Shaping a nanobody against photoactive yellow protein

How does a binder hold a surface where charged side chains, hydrophobic groups and backbone peptide bonds lie side by side? Burying the hydrophobic parts pays, but each polar group that loses its water needs a new partner. That was the problem posed by this loop-rich site on bacterial photoactive yellow protein.

The target sequence: MMSFVTAEIDSGLATLSREAADAADFGIVKVDDEGKIELYNKYEAELAGVTPAAAEGRNFFTEIAPCTNNKLFHGRFKSGVEADELDTEFNYTFTYKLRPTNVAIRLKRDKESKSNWVFVKKK

The starting nanobody: QVQLQESGGGLVQPGGSLRLSCAASGFTFSSYFMSWVRQAPGEGREWVSSISPDGALTWYADSVKGRFTIARDNVKNTLYLLMDSLKSDDTAVYYCAKADYDDYGYFRIYWGQGTQVTVSS

Modelled complex:
Amino acid sequence: MMSFVTAEIDSGLATLSREAADAADFGIVKVDDEGKIELYNKYEAELAGVTPAAAEGRNFFTEIAPCTNNKLFHGRFKSGVEADELDTEFNYTFTYKLRPTNVAIRLKRDKESKSNWVFVKKK
Amino acid sequence: QVQLQESGGGLVQPGGSLRLSCAASGFTFSSYFMSWVRQAPGEGREWVSSISPDGALTWYADSVKGRFTIARDNVKNTLYLLMDSLKSDDTAVYYCAKADYDDYGYFRIYWGQGTQVTVSS
């Protein structure tokens, strides 16, 4: 199976630097178990129209990307965190600025660091 | 039961200013992103600006950036659009908009009745 998340990023989540995240050609968002953003890369910032500084510290699902605050997206995240098991990919439509944008999504929990990741690629 | 009522439109000269208001009811206003959208005669609807639930994050279309300011009052459940340096191209019906997202990722947009802004010499 081919994922848009590169092997270098996928294998190194516990120590991923901001510089490495900003070099990626896909969105990388690190969130705590409640969805609070800890790292928000340049690609996702451009897609959402918000700076990393403005997004970090805010809840991804309720404060940055309300289109994800439902059973399909946010619900999968919550279930995965509760089960300590999350690695799923699916297609989705983001609606930043009321503008539908087709994206590929990967939700992943890194068990080593207990960190949660939302990966976004425009299709 | 979502209700959005725009007001504050009118006739104004180029370079003038106008403040639009949108009274919201039937939902927890402070929990939702809110947007302004406009529709010029014979055109499709064009997104203008959006604001986050707490008002701290704002977004603007390039065509209005630096001239328009979106704001919200979560006590009065009211959305605002402060329009400065108005141009004839800003002539449109302006709508207050609320997007909802269902459990399966589909979204629906609620609109008000609109308020007419006319910029003419």

None of these binders was made or assayed, so structures and outcomes alike are predictions. Residues are numbered sequentially along each chain, without an antibody numbering scheme. Each design was compared with the parent sequence, meaning the best one up to that point.

Design 1. With A97D+D102G, predicted affinity worsened sharply. In the binder's CDR3, Ala97 had grazed target Leu98, and Asp102 had made a backbone hydrogen bond with target Asn70. The variant could not be placed reliably on the target. A charge beside a leucine and a looser loop were both plausible causes.

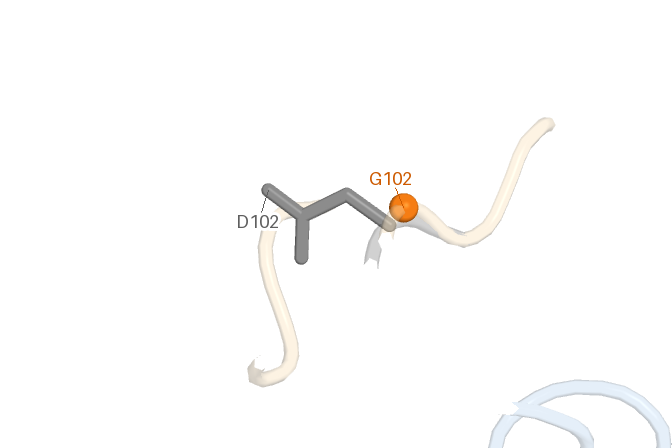
The D102G edit, with no target residue near enough to draw; close-ups show old side chains in gray, new ones in orange and target residues in blue. Dashes in these pictures mark polar contacts in a single prediction; some don't hold up in repeat predictions, and the text doesn't count them.

Design 2. With Y106K+F107L applied, modelled binding was enhanced. CDR3 position 106 had no lasting target contact before or after. Its neighbour Phe107 had rested on target Thr95 and Pro100, whereas leucine here kept only Thr95. The contacts did not explain the gain, but both edits entered the parent sequence.

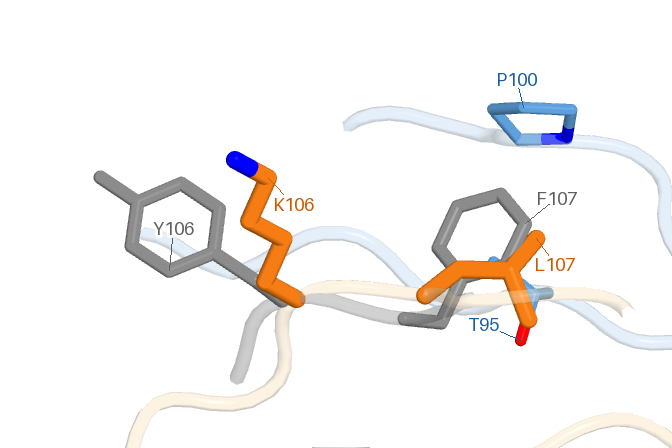
F107L and Y106K, with target Thr95 and Pro100.

Design 3. Computed binding strength for F33T+L57F+K106S was far lower than for the parent sequence. Phe33 in CDR1 had lain against target Glu63 and Pro66, and Leu57 in CDR2 against target Arg58, while binder Lys106 had no steady partner. No dependable complex emerged, leaving the lost ring at 33 and added bulk at 57 as suspects.

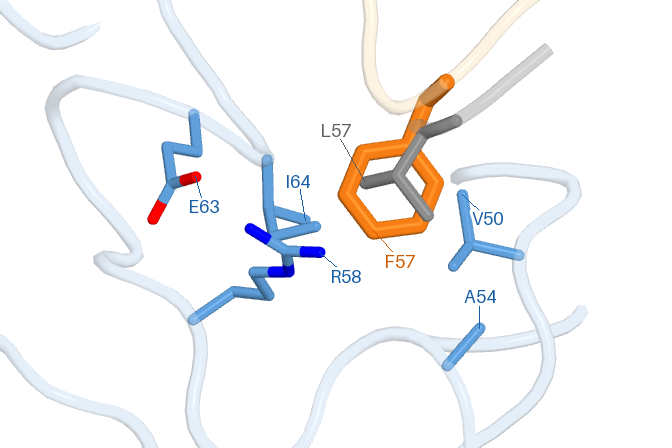
L57F, with target Val50, Arg58, Glu63 and Ile64.

Design 4. F33Y+R108T was expected to lower affinity. Binder Tyr33 kept the contacts with target Glu63 and Pro66 and added a hydrogen bond to the Glu63 backbone. CDR3 position 108 made no steady contact either way. The contacts left this loss unexplained: an extra hydrogen bond did not guarantee a better design.

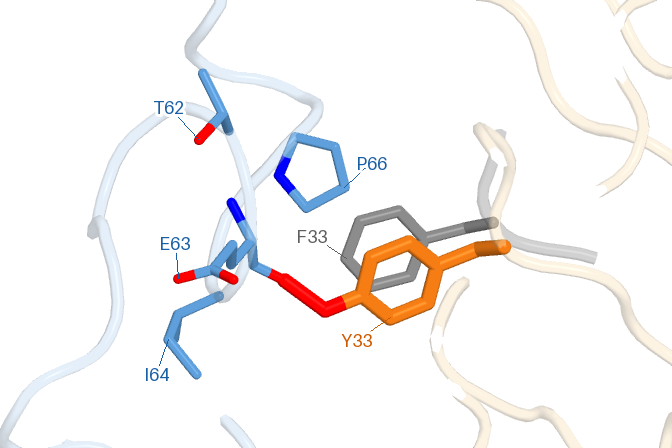
F33Y, with target Thr62, Glu63, Ile64 and Pro66.

Design 5. Introduced together, L57N+W59R+Y104D were a large setback for predicted binding. In CDR2, Trp59 had hydrogen-bonded to the backbone of target Ala48 and Gly49; arginine turned to the Glu63 backbone instead. Binder Asn57 let go of target Arg58, and CDR3 Asp104 lost the tyrosine's faint contacts. The binder shifted, and its Asp54 lost a salt bridge to target Arg58, suggesting a broadly unsettled CDR2.

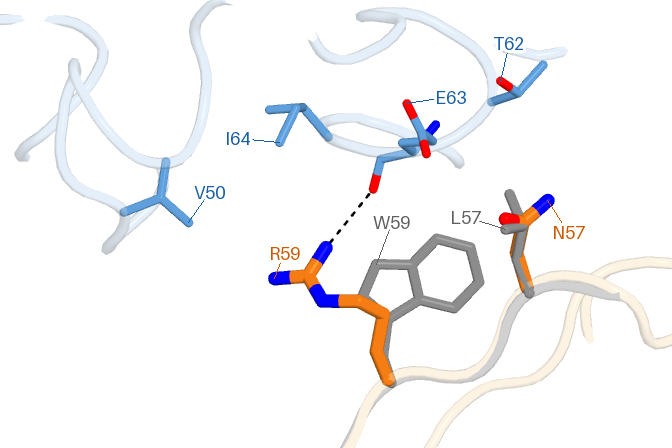
W59R and L57N near target Val50, Thr62, Glu63 and Ile64, with the old binder laid onto the new pose.

Design 6. For Y32H+F33P+Y101R, computed affinity worsened greatly. CDR3 Tyr101 had touched target Pro66, Cys67 and Thr95, hydrogen-bonding to the last; arginine bonded to target Tyr92 and the Thr93 backbone. In CDR1, Pro33 kept target Pro66 but lost Glu63, and position 32 stayed out of contact. Removing two aromatic rings from the interface may have cost more than the new bonds returned.

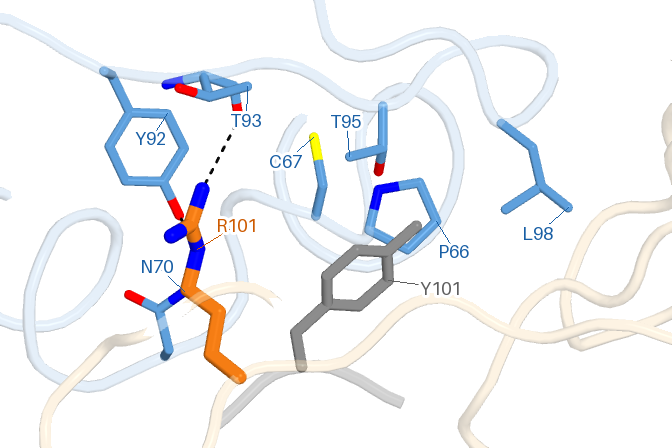
Y101R, with target Pro66, Cys67, Tyr92, Thr93 and Thr95.

Design 7. With D54S+Y101L applied, predicted binding was reduced. CDR2 Asp54 had paired with target Arg58 while sitting near the like charge of Glu63. Serine gave up the salt bridge and hydrogen-bonded to Glu63. Binder Leu101 traded the tyrosine's contacts for target Tyr92, the binder moved, and its Asp103 lost a salt bridge to target Lys71. Any relief of repulsion was apparently outweighed.

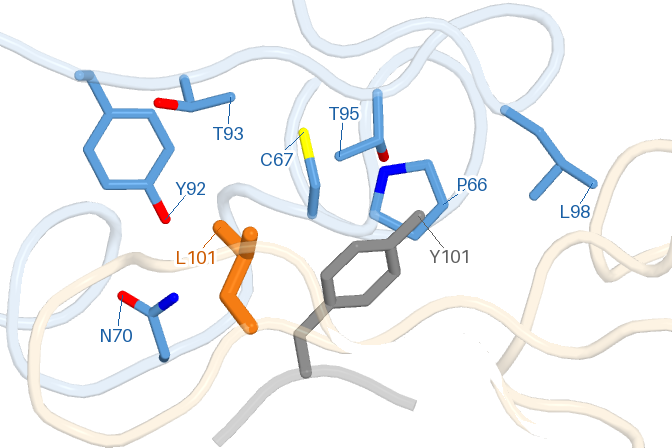
Y101L, with target Pro66, Cys67, Tyr92 and Thr95.

Design 8. Modelled binding strength for D54W+D103E+G105L fell far below that of the parent sequence. Binder Asp54 and Asp103 had formed salt bridges with target Arg58 and Lys71, and CDR3 Gly105 had skimmed target Cys67, Asn70 and Tyr92. All three edits added bulk, so crowding was possible, but there was no trustworthy structure to check.

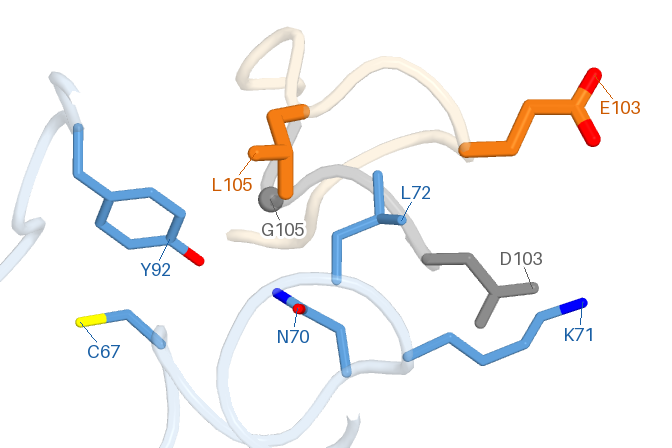
G105L and D103E, with target Cys67, Asn70, Lys71, Leu72 and Tyr92.

Design 9. S35R+Y101H+D103E was expected to lower affinity severely. CDR1 Ser35 had lightly touched target Leu98, while binder Tyr101 and Asp103 had held the target around Cys67 and Lys71. The variant's placement was uncertain. A long, charged arginine probably suited the leucine poorly, though either CDR3 edit could have contributed.

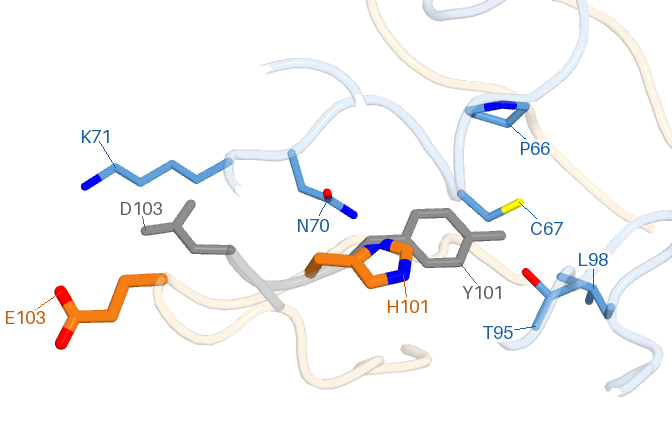
Y101H and D103E near target Pro66, Cys67, Lys71 and Thr95, with the variant laid onto the earlier design's pose.

Design 10. Introduced into CDR1, S31D+F33E brought a large improvement in predicted binding. Where Phe33 had leaned on target Glu63 and Pro66, glutamate hydrogen-bonded to the backbone of target Lys97. Position 31, previously without a partner, only brushed Pro66. The binder resettled, bringing its Pro53, Trp59 and Ala99 against target Pro66, Lys97 and Thr95, respectively. A carboxylate accepting a backbone NH plausibly favored this fit, although neither edit was tried alone. Both joined the parent sequence.

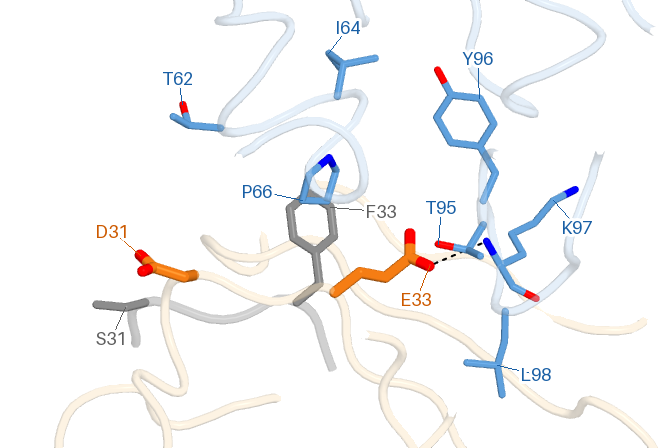
F33E and S31D, with target Pro66, Thr95, Lys97 and Leu98.

Design 11. After E33Y+D54Y, predicted affinity worsened steeply. Binder Tyr33 exchanged the bond to target Lys97 for one to the Thr95 backbone and contact with Pro66. Binder Tyr54 met target Glu63, without the Arg58 salt bridge. The binder's Ile109 and Trp111 also came off target Leu98, suggesting that the rings were accommodated at the expense of hydrophobic contact elsewhere.

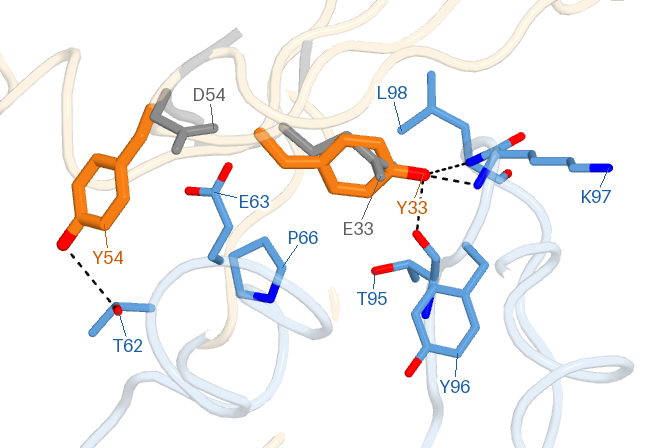
E33Y and D54Y, with target Glu63, Pro66, Thr95 and Lys97.

Design 12. With S35R+S52F applied, computed binding was greatly reduced. Binder Ser35 had sat against target Leu98, and CDR2 Ser52 had just reached target Glu63. No convincing arrangement was found. As in design 9, there may have been too little room for arginine at 35, but the phenylalanine could have shared the blame.

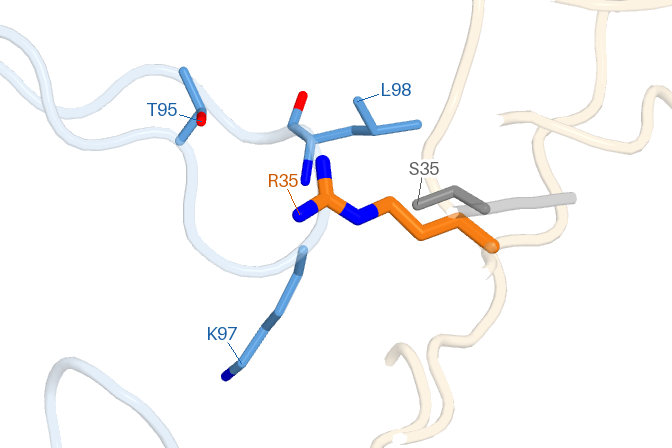
S35R, with target Thr95, Lys97 and Leu98.

Design 13. Predicted binding strength for S52K+P53H+Y101L was much lower than for the parent sequence. In CDR2, Lys52 and His53 bonded to the backbone of target Ile64 and Thr62, but the proline's contact with target Pro66 disappeared. Binder Leu101 still touched target Cys67 and Tyr92, yet lacked the tyrosine's bond to the Thr93 backbone. Binder Leu107 and Ile109 also lost contacts, so the new CDR2 bonds apparently could not offset a weaker CDR3 fit.

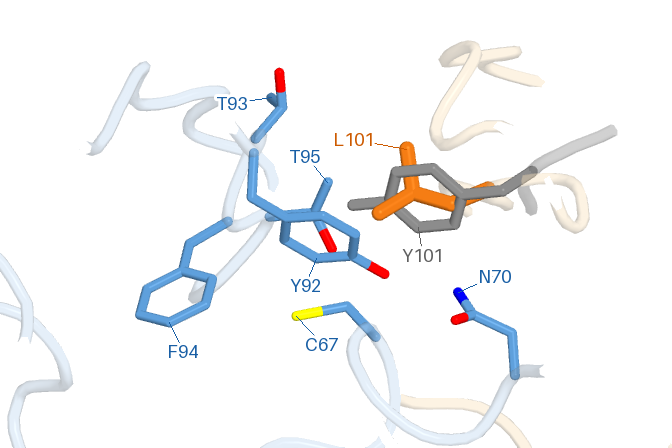
Y101L, with target Cys67, Tyr92, Thr93 and Thr95.

Design 14. E33Y+L57F was expected to lower affinity drastically. The edits removed the carboxylate that had bonded to the backbone of target Lys97 and enlarged a side chain lying loosely near target Val50 and Arg58. The model settled on no reliable complex. Losing Glu33, as in design 11, was a likely contributor.

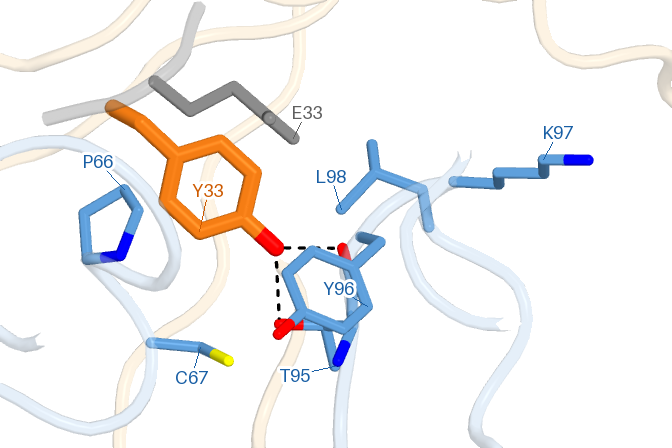
E33Y, with target Pro66, Thr95, Tyr96 and Lys97.

Design 15. Introduced into CDR2, S52N+D54Q+W59H improved predicted binding. Asn52 turned a glancing contact with target Glu63 into a hydrogen bond to its backbone. Gln54 surrendered the salt bridge to target Arg58, but bonded to the Thr62 backbone and lay against Glu63 without charge repulsion. His59 touched target Gly49 and Lys97, though the bond to Gly49 was gone. Binder Glu33 and Trp47 gained bonds to the backbone of target Leu98 and Lys97, respectively. Neutral amides seemed to suit this acidic spot, and all three edits passed into the parent sequence.

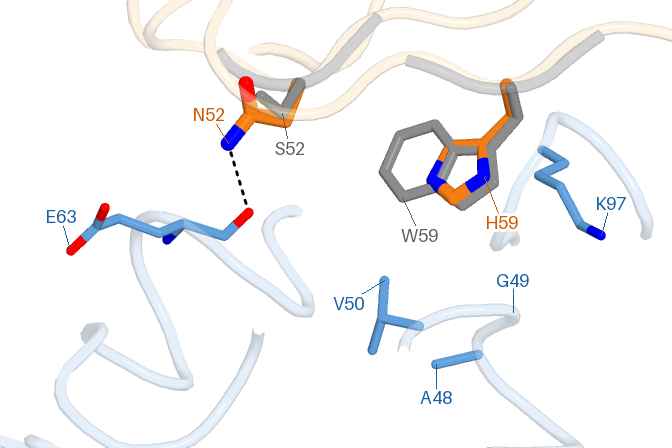
W59H and S52N, with target Ala48, Gly49, Glu63 and Lys97.

Design 16. For P53S+L107I, modelled affinity worsened sharply. Binder Pro53 had met target Pro66, and binder Leu107 had covered target Thr95 and Pro100. With no credible placement for the variant, a more flexible CDR2 and an ill-fitting branch at 107 remained guesses.

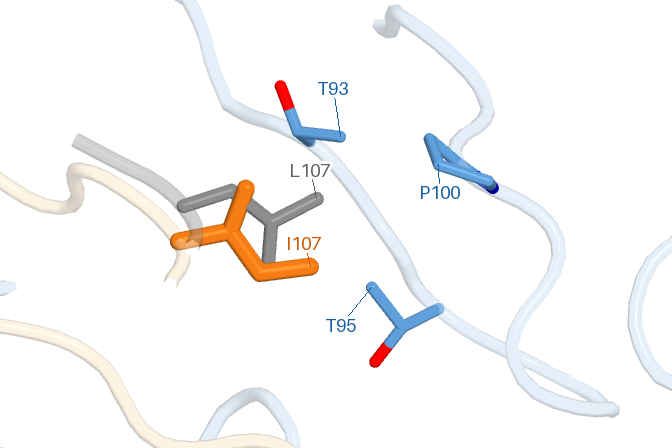
L107I, with target Thr93, Thr95 and Pro100.

Design 17. With E33D+Y101W applied, predicted binding was heavily reduced. Binder Asp33 lost the bonds to the backbone of target Lys97 and Leu98, probably because it was too short. Binder Trp101 touched target Cys67 and Thr95 but lost Tyr92 and the bond to Thr93. The hydrogen bonds from binder Asn52 and Gln54 vanished too.

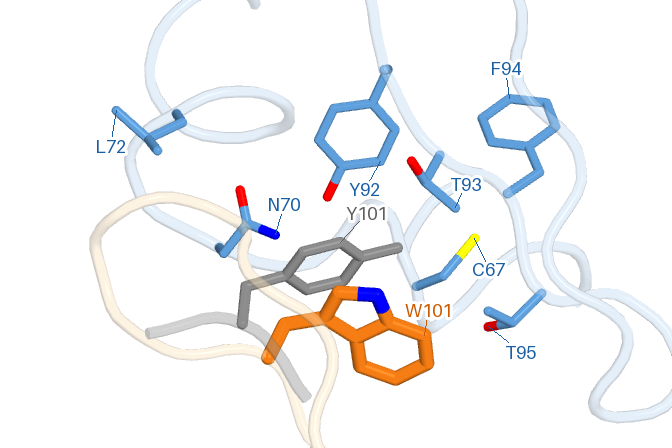
Y101W, with target Cys67, Tyr92, Thr93 and Thr95.

The best sequence overall was design 15, carrying S31D+F33E+S52N+D54Q+W59H+Y106K+F107L. It was predicted to bind far better than the starting nanobody, and its interface was modelled with confidence.

The final sequence: QVQLQESGGGLVQPGGSLRLSCAASGFTFSDYEMSWVRQAPGEGREWVSSINPQGALTHYADSVKGRFTIARDNVKNTLYLLMDSLKSDDTAVYYCAKADYDDYGKLRIYWGQGTQVTVSS

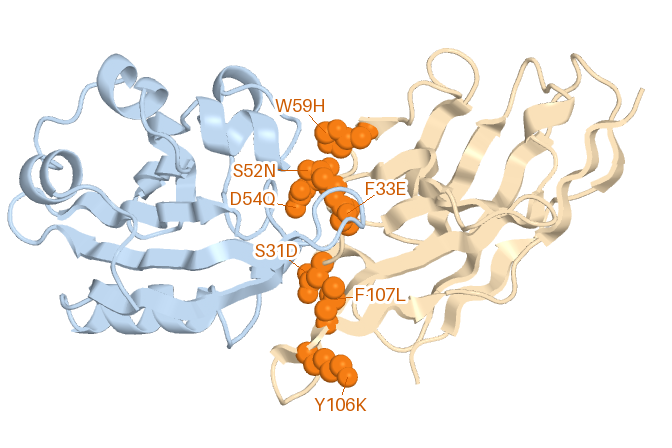
The final complex, with the target pale blue, the binder pale orange and side chains that differ from the start as orange spheres.

So what did this target want? The predictions favored side chains that hydrogen-bond to its backbone: glutamate at binder position 33 for target Lys97 and Leu98, neutral amides at 52 and 54 for target Glu63 and Thr62, and tyrosine at 101 for target Thr93. Around these they favored close packing. Binder Pro53 met target Pro66, binder Leu107 covered target Thr95 and Pro100, and binder Trp47 and His59 lay against target Lys97. Target Leu98 was surrounded by the binder's small Ser35 and Ala97 and hydrophobic Ile109 and Trp111.

The predictions went against designs that put charge at binder positions 35 or 97, shortened Glu33 or made it aromatic, placed large rings at 54 or 57, or replaced Pro53 or Tyr101. Because edits always came in groups, each preference remains an inference. Taken together, they favored polar side chains long enough to reach the target's backbone while leaving the surrounding packing intact.